A tyrosine set between an arginine and a glycine, in a loop, is the most distinctive residue of this site on ribosomal protein S1 from Streptomyces. More arginines, a second tyrosine, a proline and a histidine lie around it, so the surface offers both positive charge and flat, greasy patches. The binder is a small protein of three helices. Every structure and every outcome below is computed, not measured, and whether any of these designs really binds is unknown.

The target sequence: MSHELSCALQIYAVEHGDDHGGVCVVRCIGGIVRAGQPFLSPAASESVSTTALTVTGIERYGREAAFLEPPHSARVTLSGGPITGLTRGTVLSAALWPAGPPVSTQLVNDQEADVVVTAVASVGSSVEVAGVDVAGFIDQVKHPSWWSAEVPRPRVGDQLHVVVLDDSRDPVRLSALRSDIESARRRPSHRRQ
The starting binder, and first baseline: SYKEKKLKEFIEKFDSILKRFKKTKNIEEFIDSLDYLNYEFQDFSPEISDFLDELIIIAEKNQ

The predicted pose of the binder on its target:
Amino acid sequence: MSHELSCALQIYAVEHGDDHGGVCVVRCIGGIVRAGQPFLSPAASESVSTTALTVTGIERYGREAAFLEPPHSARVTLSGGPITGLTRGTVLSAALWPAGPPVSTQLVNDQEADVVVTAVASVGSSVEVAGVDVAGFIDQVKHPSWWSAEVPRPRVGDQLHVVVLDDSRDPVRLSALRSDIESARRRPSHRRQ
Amino acid sequence: SYKEKKLKEFIEKFDSILKRFKKTKNIEEFIDSLDYLNYEFQDFSPEISDFLDELIIIAEKNQ
């Protein structure tokens, strides 16, 4: 298990592509990947800094996904350069990019965040939130391993995408459940009843 | 011995995933479980990794 926070994708298959990009089935092996994320392309070896491949779309279960986290697979659309040189097993690593998202000073209900597990207890996991100096906690029932024996229990260093359930708590209460994330996305923030 | 033990672990976990899928018919859970299995066994055998890769691709396409 790597403790690095950098994003990495491993190629399973190139479905089709040309000199401008294409579609690949990949596995996320590090970090949490979203559309807009640039990756270093070994196939563009002459000038890595100017030929980064950018993820422009992520598809899981036949539908659009907002992010991809380890260890999950997805069909991704890449753009910005040729992909025909990519083969199964090739690892794309996140390109160094000078502009990151703005640092937030606080989390609010229904906000999504990326976290790293810092401690595991019997009742849940303590996490640190990327880009925000706020402690978080994921109750054991708010992690997929509670609901499926095939999902490994959380480990220190795991990278998870979560949603804020209760911003009034310290630590802030979070969920890594896809259903909670989807529910938060559907909730009208300015409408009641 | 190590290889035999690791292969037995894979077979047991894969069988469990199949049994659960047969019971629940939940394709999304099945795909996620294969992702986790592939990650756990990624350095054990290229042939097993290739098998799981193809199975995941097939499952994704038949949604």

The loop tyrosine is the target's Tyr61, between Arg60 and Gly62. Arg27 and Arg88 are the other key arginines, Tyr12 is the second tyrosine, and Pro71 and His72 complete the patch. Each variant is built on the current baseline, which is replaced only when a variant is superior by the score.

What happens when the baseline takes E28F and Q42E in helix 2, together with D53E in helix 3?

Result: the variant is predicted to be advantageous and becomes the baseline. Binder Glu28 lies on Tyr61 and pairs with target Arg63; Phe28 gives up that salt bridge and rests on Arg60 and Tyr61. Gln42 has a hydrogen bond to Arg27, which Glu42 turns into a salt bridge. Asp53 touches Tyr12, and Glu53 adds a salt bridge with Arg88. A likely reason is the extra negative charge facing arginines, though the three mutations are not separated.

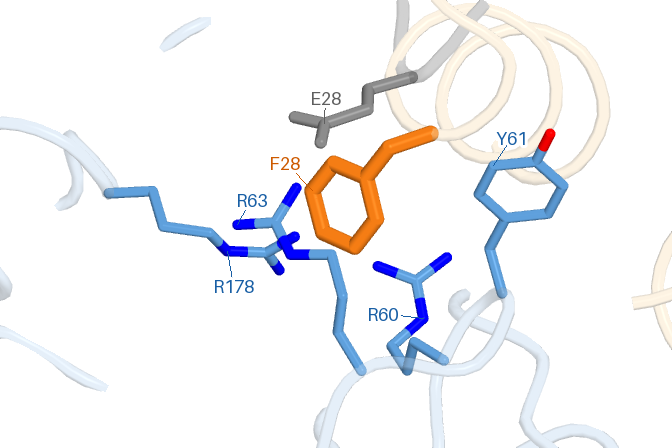
E28F, with the old side chain in gray, the new one in orange and the target's Arg60, Tyr61, Arg63 and Arg178 in blue. These views use one predicted model apiece and draw its polar contacts as dashes; only those that persist from model to model count as bonds in the text.

Do D35L and L37Y in helix 2, with E60Y in helix 3, improve on this?

Result: no, the variant is far inferior by the score, and the baseline stays. Asp35 has a salt bridge with Arg60 and hydrogen bonds to His72 and Ser73; Glu60 touches Val25 and bonds to the backbone of Tyr61. Leu37 has no steady contact with the target. The variant has no reliable predicted pose, so its new contacts cannot be read. Leucine cannot replace the charge or hydrogen bonds of Asp35, which may contribute, but the blame cannot be divided.

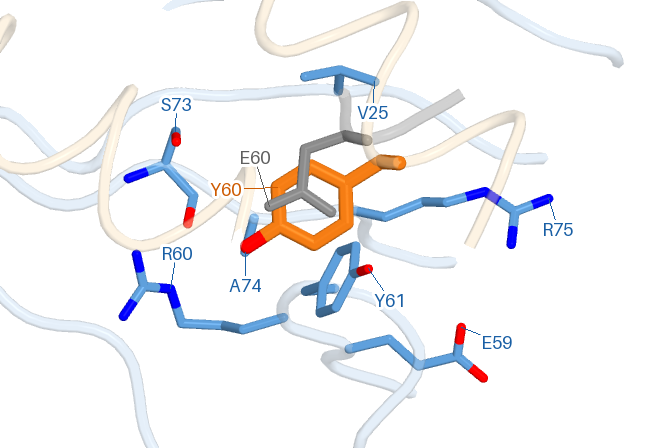
E60Y laid onto the earlier design's pose, near the target's Val25, Arg60, Tyr61 and Ser73.

What if three neighboring acids in helix 3 change at once, as D50F, E53D and E54K?

Result: the variant is predicted to be strongly damaging, and the baseline is kept. All three acids form salt bridges with Arg88. Two of those charges go, one of them replaced by a positive lysine, which would probably repel the arginine. E53D keeps its charge. The model offers no dependable placement of this variant, so the share of each mutation stays open.

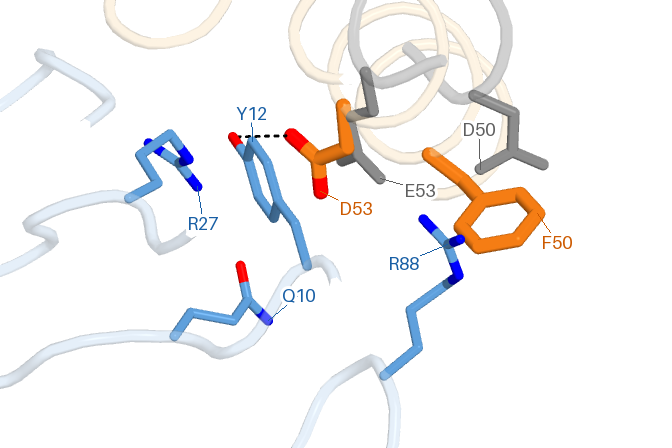
E53D and D50F, near the target's Gln10, Tyr12, Arg27 and Arg88.

Can a smaller change in the same helix, E54D alone, matter?

Result: it is superior by the score and becomes the baseline. Glu54 both lies against Arg88 and pairs with its charge; Asp54 keeps only the salt bridge. Phe28 also loses its contact with Tyr61 in this model. Keeping the negative charge fits the result, but the contacts shrink overall and do not explain the gain.

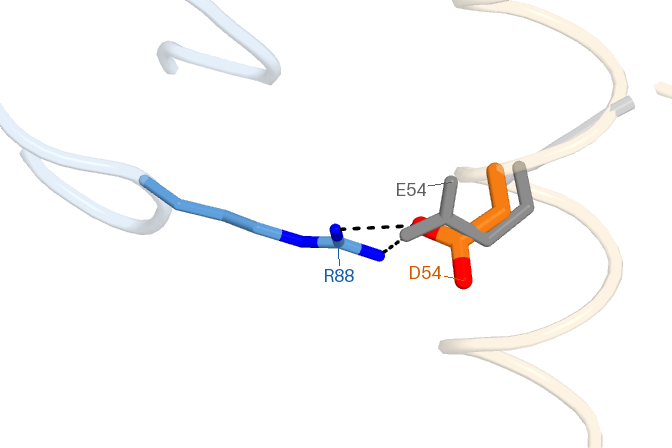
E54D, facing the target's Arg88.

How does the baseline respond to R20G in helix 1, D35P in helix 2 and E60D in helix 3?

Result: the variant is expected to hurt badly, so the baseline is unchanged. Arg20 pairs with target Glu150, Asp35 with Arg60 while also bonding to His72 and Ser73, and Glu60 reaches Val25, Arg60 and the backbone of Tyr61. No trustworthy pose shows what replaces these contacts. Proline tends to break a helix, so D35P is a plausible culprit, though not an isolated one.

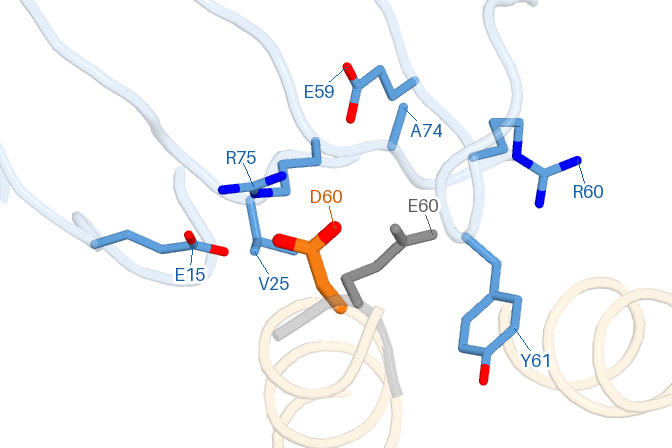
E60D laid onto the earlier design's pose, near the target's Val25, Arg60, Tyr61 and Arg75.

Next come Y36N and Y39F in helix 2, and Q63W at the binder's last residue. Help or harm?

Result: great harm, by prediction, and the baseline remains. Tyr36 covers Pro71, His72, Val151 and Pro152 and has a hydrogen bond to His72. Tyr39 touches Pro71, while Gln63 meets Tyr61 and Gly62. The pose is too uncertain to show the new contacts. Asparagine is smaller than tyrosine and lacks its ring, so it probably covers the prolines and valine poorly, but the other two mutations may share the fault.

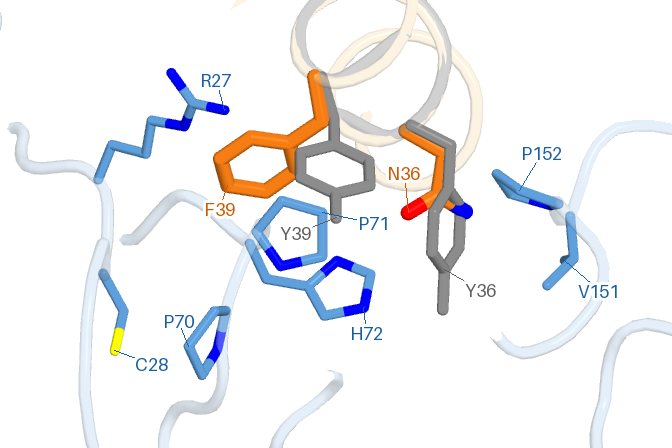
Y36N and Y39F laid onto the earlier design's pose, near the target's Pro71, His72, Val151 and Pro152.

What does a single mutation in helix 3, E60W, do?

Result: it is predicted to be advantageous and sets a new baseline. Glu60 touches Val25 and Arg60 and bonds to the backbone of Tyr61. Trp60 instead covers Val25, Ser73, Ala74 and Arg75, with a hydrogen bond to Ser73 and another from its own backbone to Arg75. Phe28 regains Tyr61 and adds Gly62, although Ile27 and Ile31 lose their contacts with Tyr61. The larger aromatic surface is the likely reason, and here the mutation stands alone.

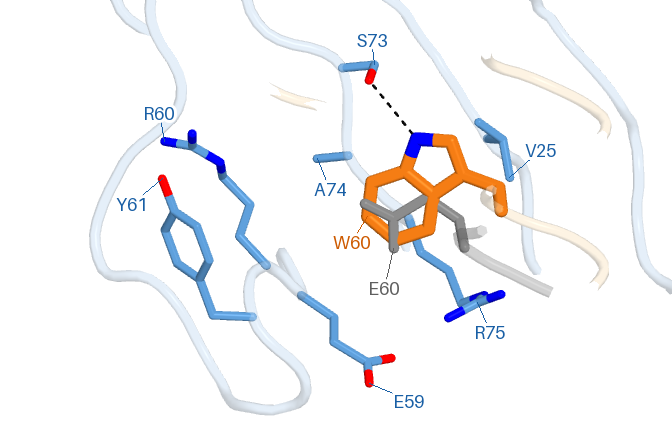
E60W, near the target's Val25, Ser73, Ala74 and Arg75.

Does E53D, tried on its own, change the outcome?

Result: hardly; it is tolerated, scoring about level, and the baseline does not move. Glu53 touches Tyr12 and forms salt bridges with Arg27 and Arg88. Asp53 loses both bridges but keeps Tyr12 and gains a hydrogen bond to it. That exchange may balance out, since aspartate is shorter but still acidic.

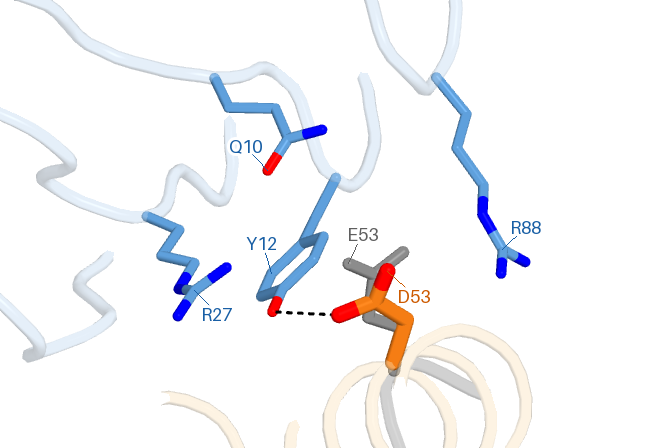
E53D, near the target's Tyr12, Arg27 and Arg88.

Two helix 2 residues now change together, F28K and D35Q. What follows?

Result: a far inferior score, with the baseline retained. Phe28 lies on Tyr61 and Gly62; Asp35 lies on His72 and Ser73 and hydrogen-bonds to Ser73, including its backbone. The variant's pose is not reliable enough to show new contacts. Both mutations remove negative charge or aromatic surface, and a lysine beside arginines is probably unwelcome, but neither is tested alone.

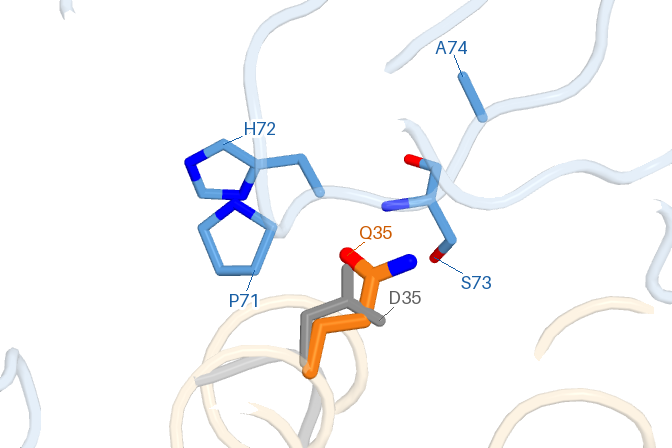
D35Q laid onto the earlier design's pose, near the target's Pro71, His72 and Ser73.

What is the effect of Y36F in helix 2 with I56K and W60K in helix 3?

Result: the variant is predicted to be severely damaging, and the baseline holds. Tyr36 covers Pro71 and His72 and hydrogen-bonds to His72, Ile56 touches Tyr12, and Trp60 spreads over Val25, Ser73, Ala74 and Arg75. No clear pose emerges for the variant. Lysine lacks the aromatic surface of tryptophan, a likely part of the loss; Y36F and I56K cannot be ruled out.

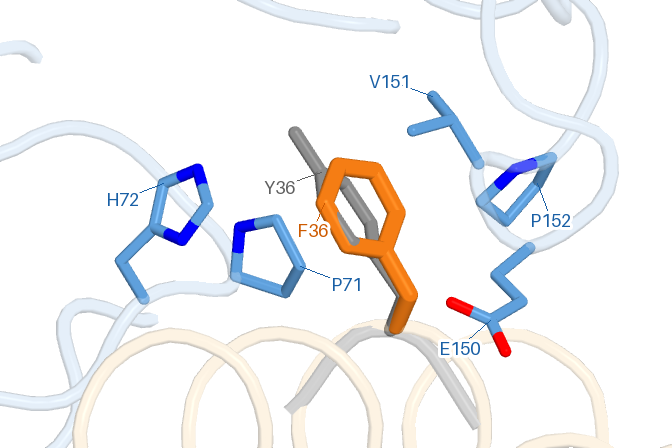
Y36F laid onto the earlier design's pose, near the target's Pro71, His72, Val151 and Pro152.

Can D32I in helix 2 and D54F in helix 3 stand in for two acids?

Result: together they are expected to hurt greatly, and the baseline stays in place. Asp32 pairs with Arg60 and hydrogen-bonds to Tyr61, while Asp54 pairs with Arg88. The model cannot place the variant with confidence. Neither isoleucine nor phenylalanine has a side chain that can form a salt bridge or hydrogen bond with an arginine, which probably matters, though the two effects remain mixed.

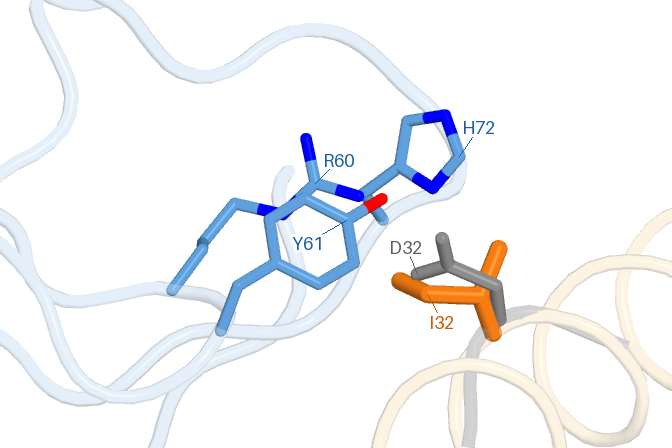
D32I laid onto the earlier design's pose, near the target's Arg60, Tyr61 and His72.

What of the mild helix 2 mutation I31V?

Result: it is tolerated, with essentially no change, so the baseline is the same. Ile31 only grazes Ser73, and Val31 does likewise. Swapping one small greasy side chain for another at the edge of the contact probably has little to act on.

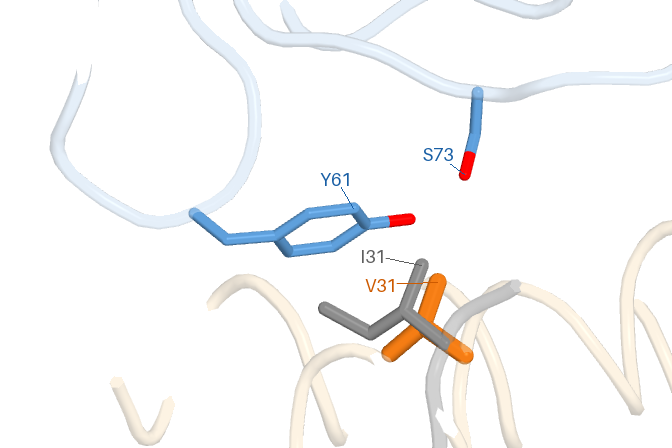
I31V, near the target's Tyr61 and Ser73.

Would a bulky ring in helix 2, N38Y, be better?

Result: it is neither better nor worse to any clear degree, and the baseline is kept. Asn38 has a hydrogen bond to Tyr12; Tyr38 loses it and lies against Arg27 instead. Glu53 gains contact with Arg88, while the backbone of Trp60 loses its bond to Arg75. Aromatic contact with the arginine may offset the lost bond.

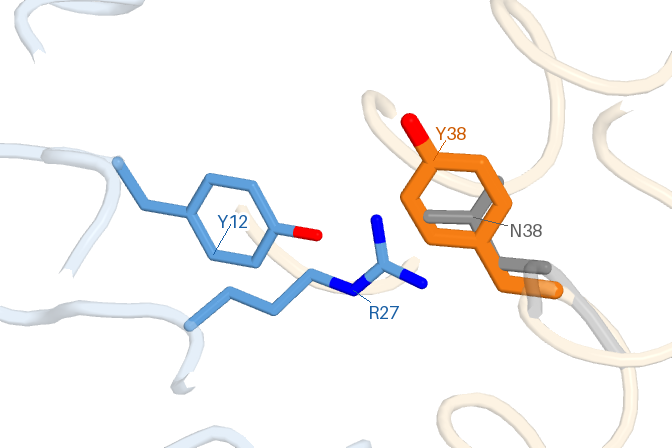
N38Y, near the target's Tyr12 and Arg27.

What do D32N and Y39Q, both in helix 2, do as a pair?

Result: the pair is superior by the score and becomes the baseline. Asp32 has a salt bridge with Arg60 and touches and hydrogen-bonds to Tyr61; Asn32 keeps only a hydrogen bond to Arg60. Tyr39 meets Pro71, Arg155 and Asp158, while Gln39 keeps Pro71 alone. Fewer contacts accompany a better score, so the contacts do not explain it, and neither mutation can claim the credit.

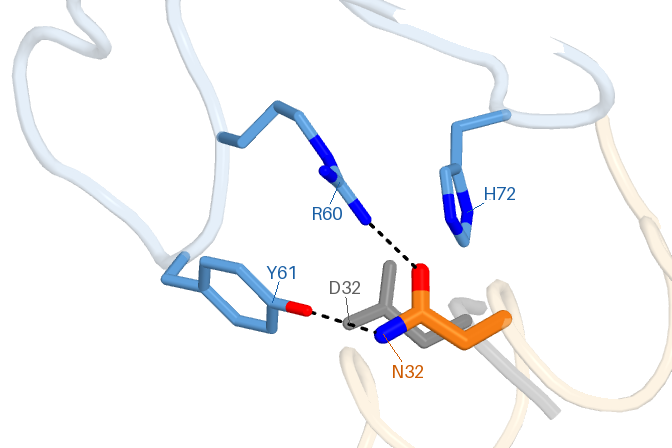
D32N, near the target's Arg60, Tyr61 and His72.

How does this baseline take F28A in helix 2 along with E53D in helix 3?

Result: it is inferior by the score, and the baseline stands. Phe28 covers Tyr61 and Gly62, whereas Ala28 reaches only Tyr61. Asp53 keeps Tyr12, with a hydrogen bond, but loses the salt bridge with Arg88. Since E53D alone is neutral on an earlier baseline, the lost phenylalanine ring is the likelier cause, not a proven one.

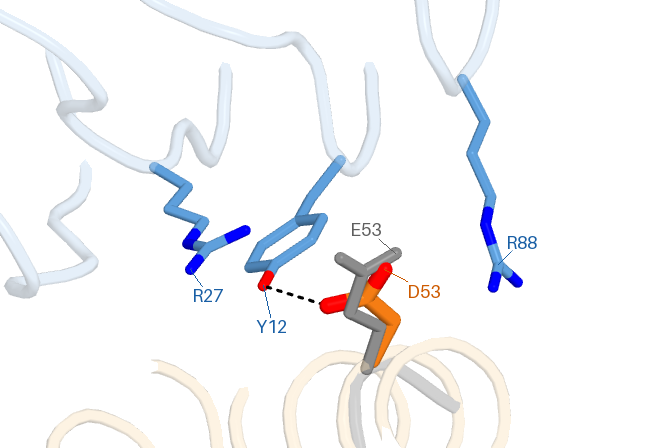
E53D, with the old binder laid onto the new pose, near the target's Tyr12, Arg27 and Arg88.

And N38S, a single small mutation in helix 2?

Result: it is predicted to be very damaging, and the baseline is unchanged. Asn38 bonds to Tyr12, while Ser38 bonds to Arg27. Losing the Tyr12 bond cannot be the whole story, because N38Y loses it too and is tolerated. The contacts leave the size of this drop unexplained.

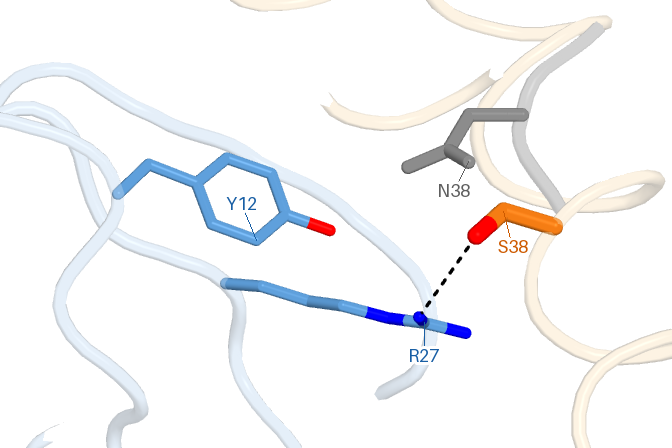
N38S, near the target's Tyr12 and Arg27.

The best design overall is the D32N and Y39Q variant, which also carries E28F, Q42E, D53E, E54D and E60W. It is predicted to be far superior to the starting binder.

The best binder sequence: SYKEKKLKEFIEKFDSILKRFKKTKNIFEFINSLDYLNQEFEDFSPEISDFLEDLIIIAWKNQ

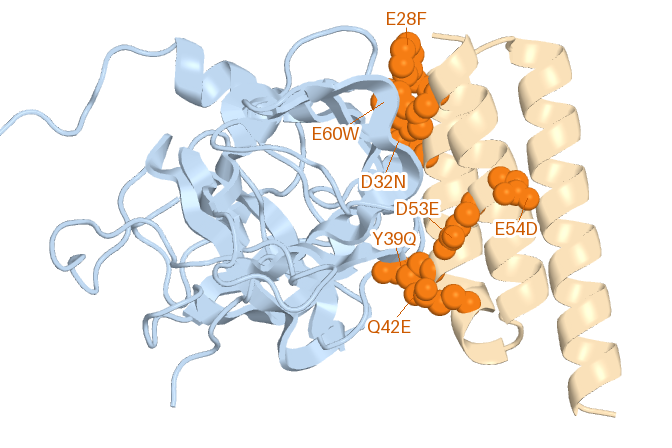
The whole final complex, with the target in pale blue, the binder in pale orange and the side chains that differ from the start as orange spheres.

What does this target want from a binder? The predictions favor aromatic surface at two binder positions. Tryptophan at 60, over Val25 and Ser73 to Arg75, has the clearest support because it is tested alone. Phenylalanine at 28, over Tyr61 and Gly62, is supported only by mixed variants. Acids suit the arginines: glutamate at 42 for Arg27, and aspartate at 50 and 54 for Arg88. Position 53 accepts either acid. Position 32 seems to need a polar side chain rather than a charged one, since asparagine does well there beside Y39Q.

Aspartate at 35 and tyrosine at 36, which hold Ser73, His72 and Pro71, are best left alone; every variant that changes them fares far worse, though always with other mutations present. Asparagine at 38 can become tyrosine but not serine, and position 31 tolerates valine. What the predictions advise against is lysine facing this arginine-rich surface, greasy side chains in place of the acids, and proline within helix 2, with the caution that each of these appears only in combination.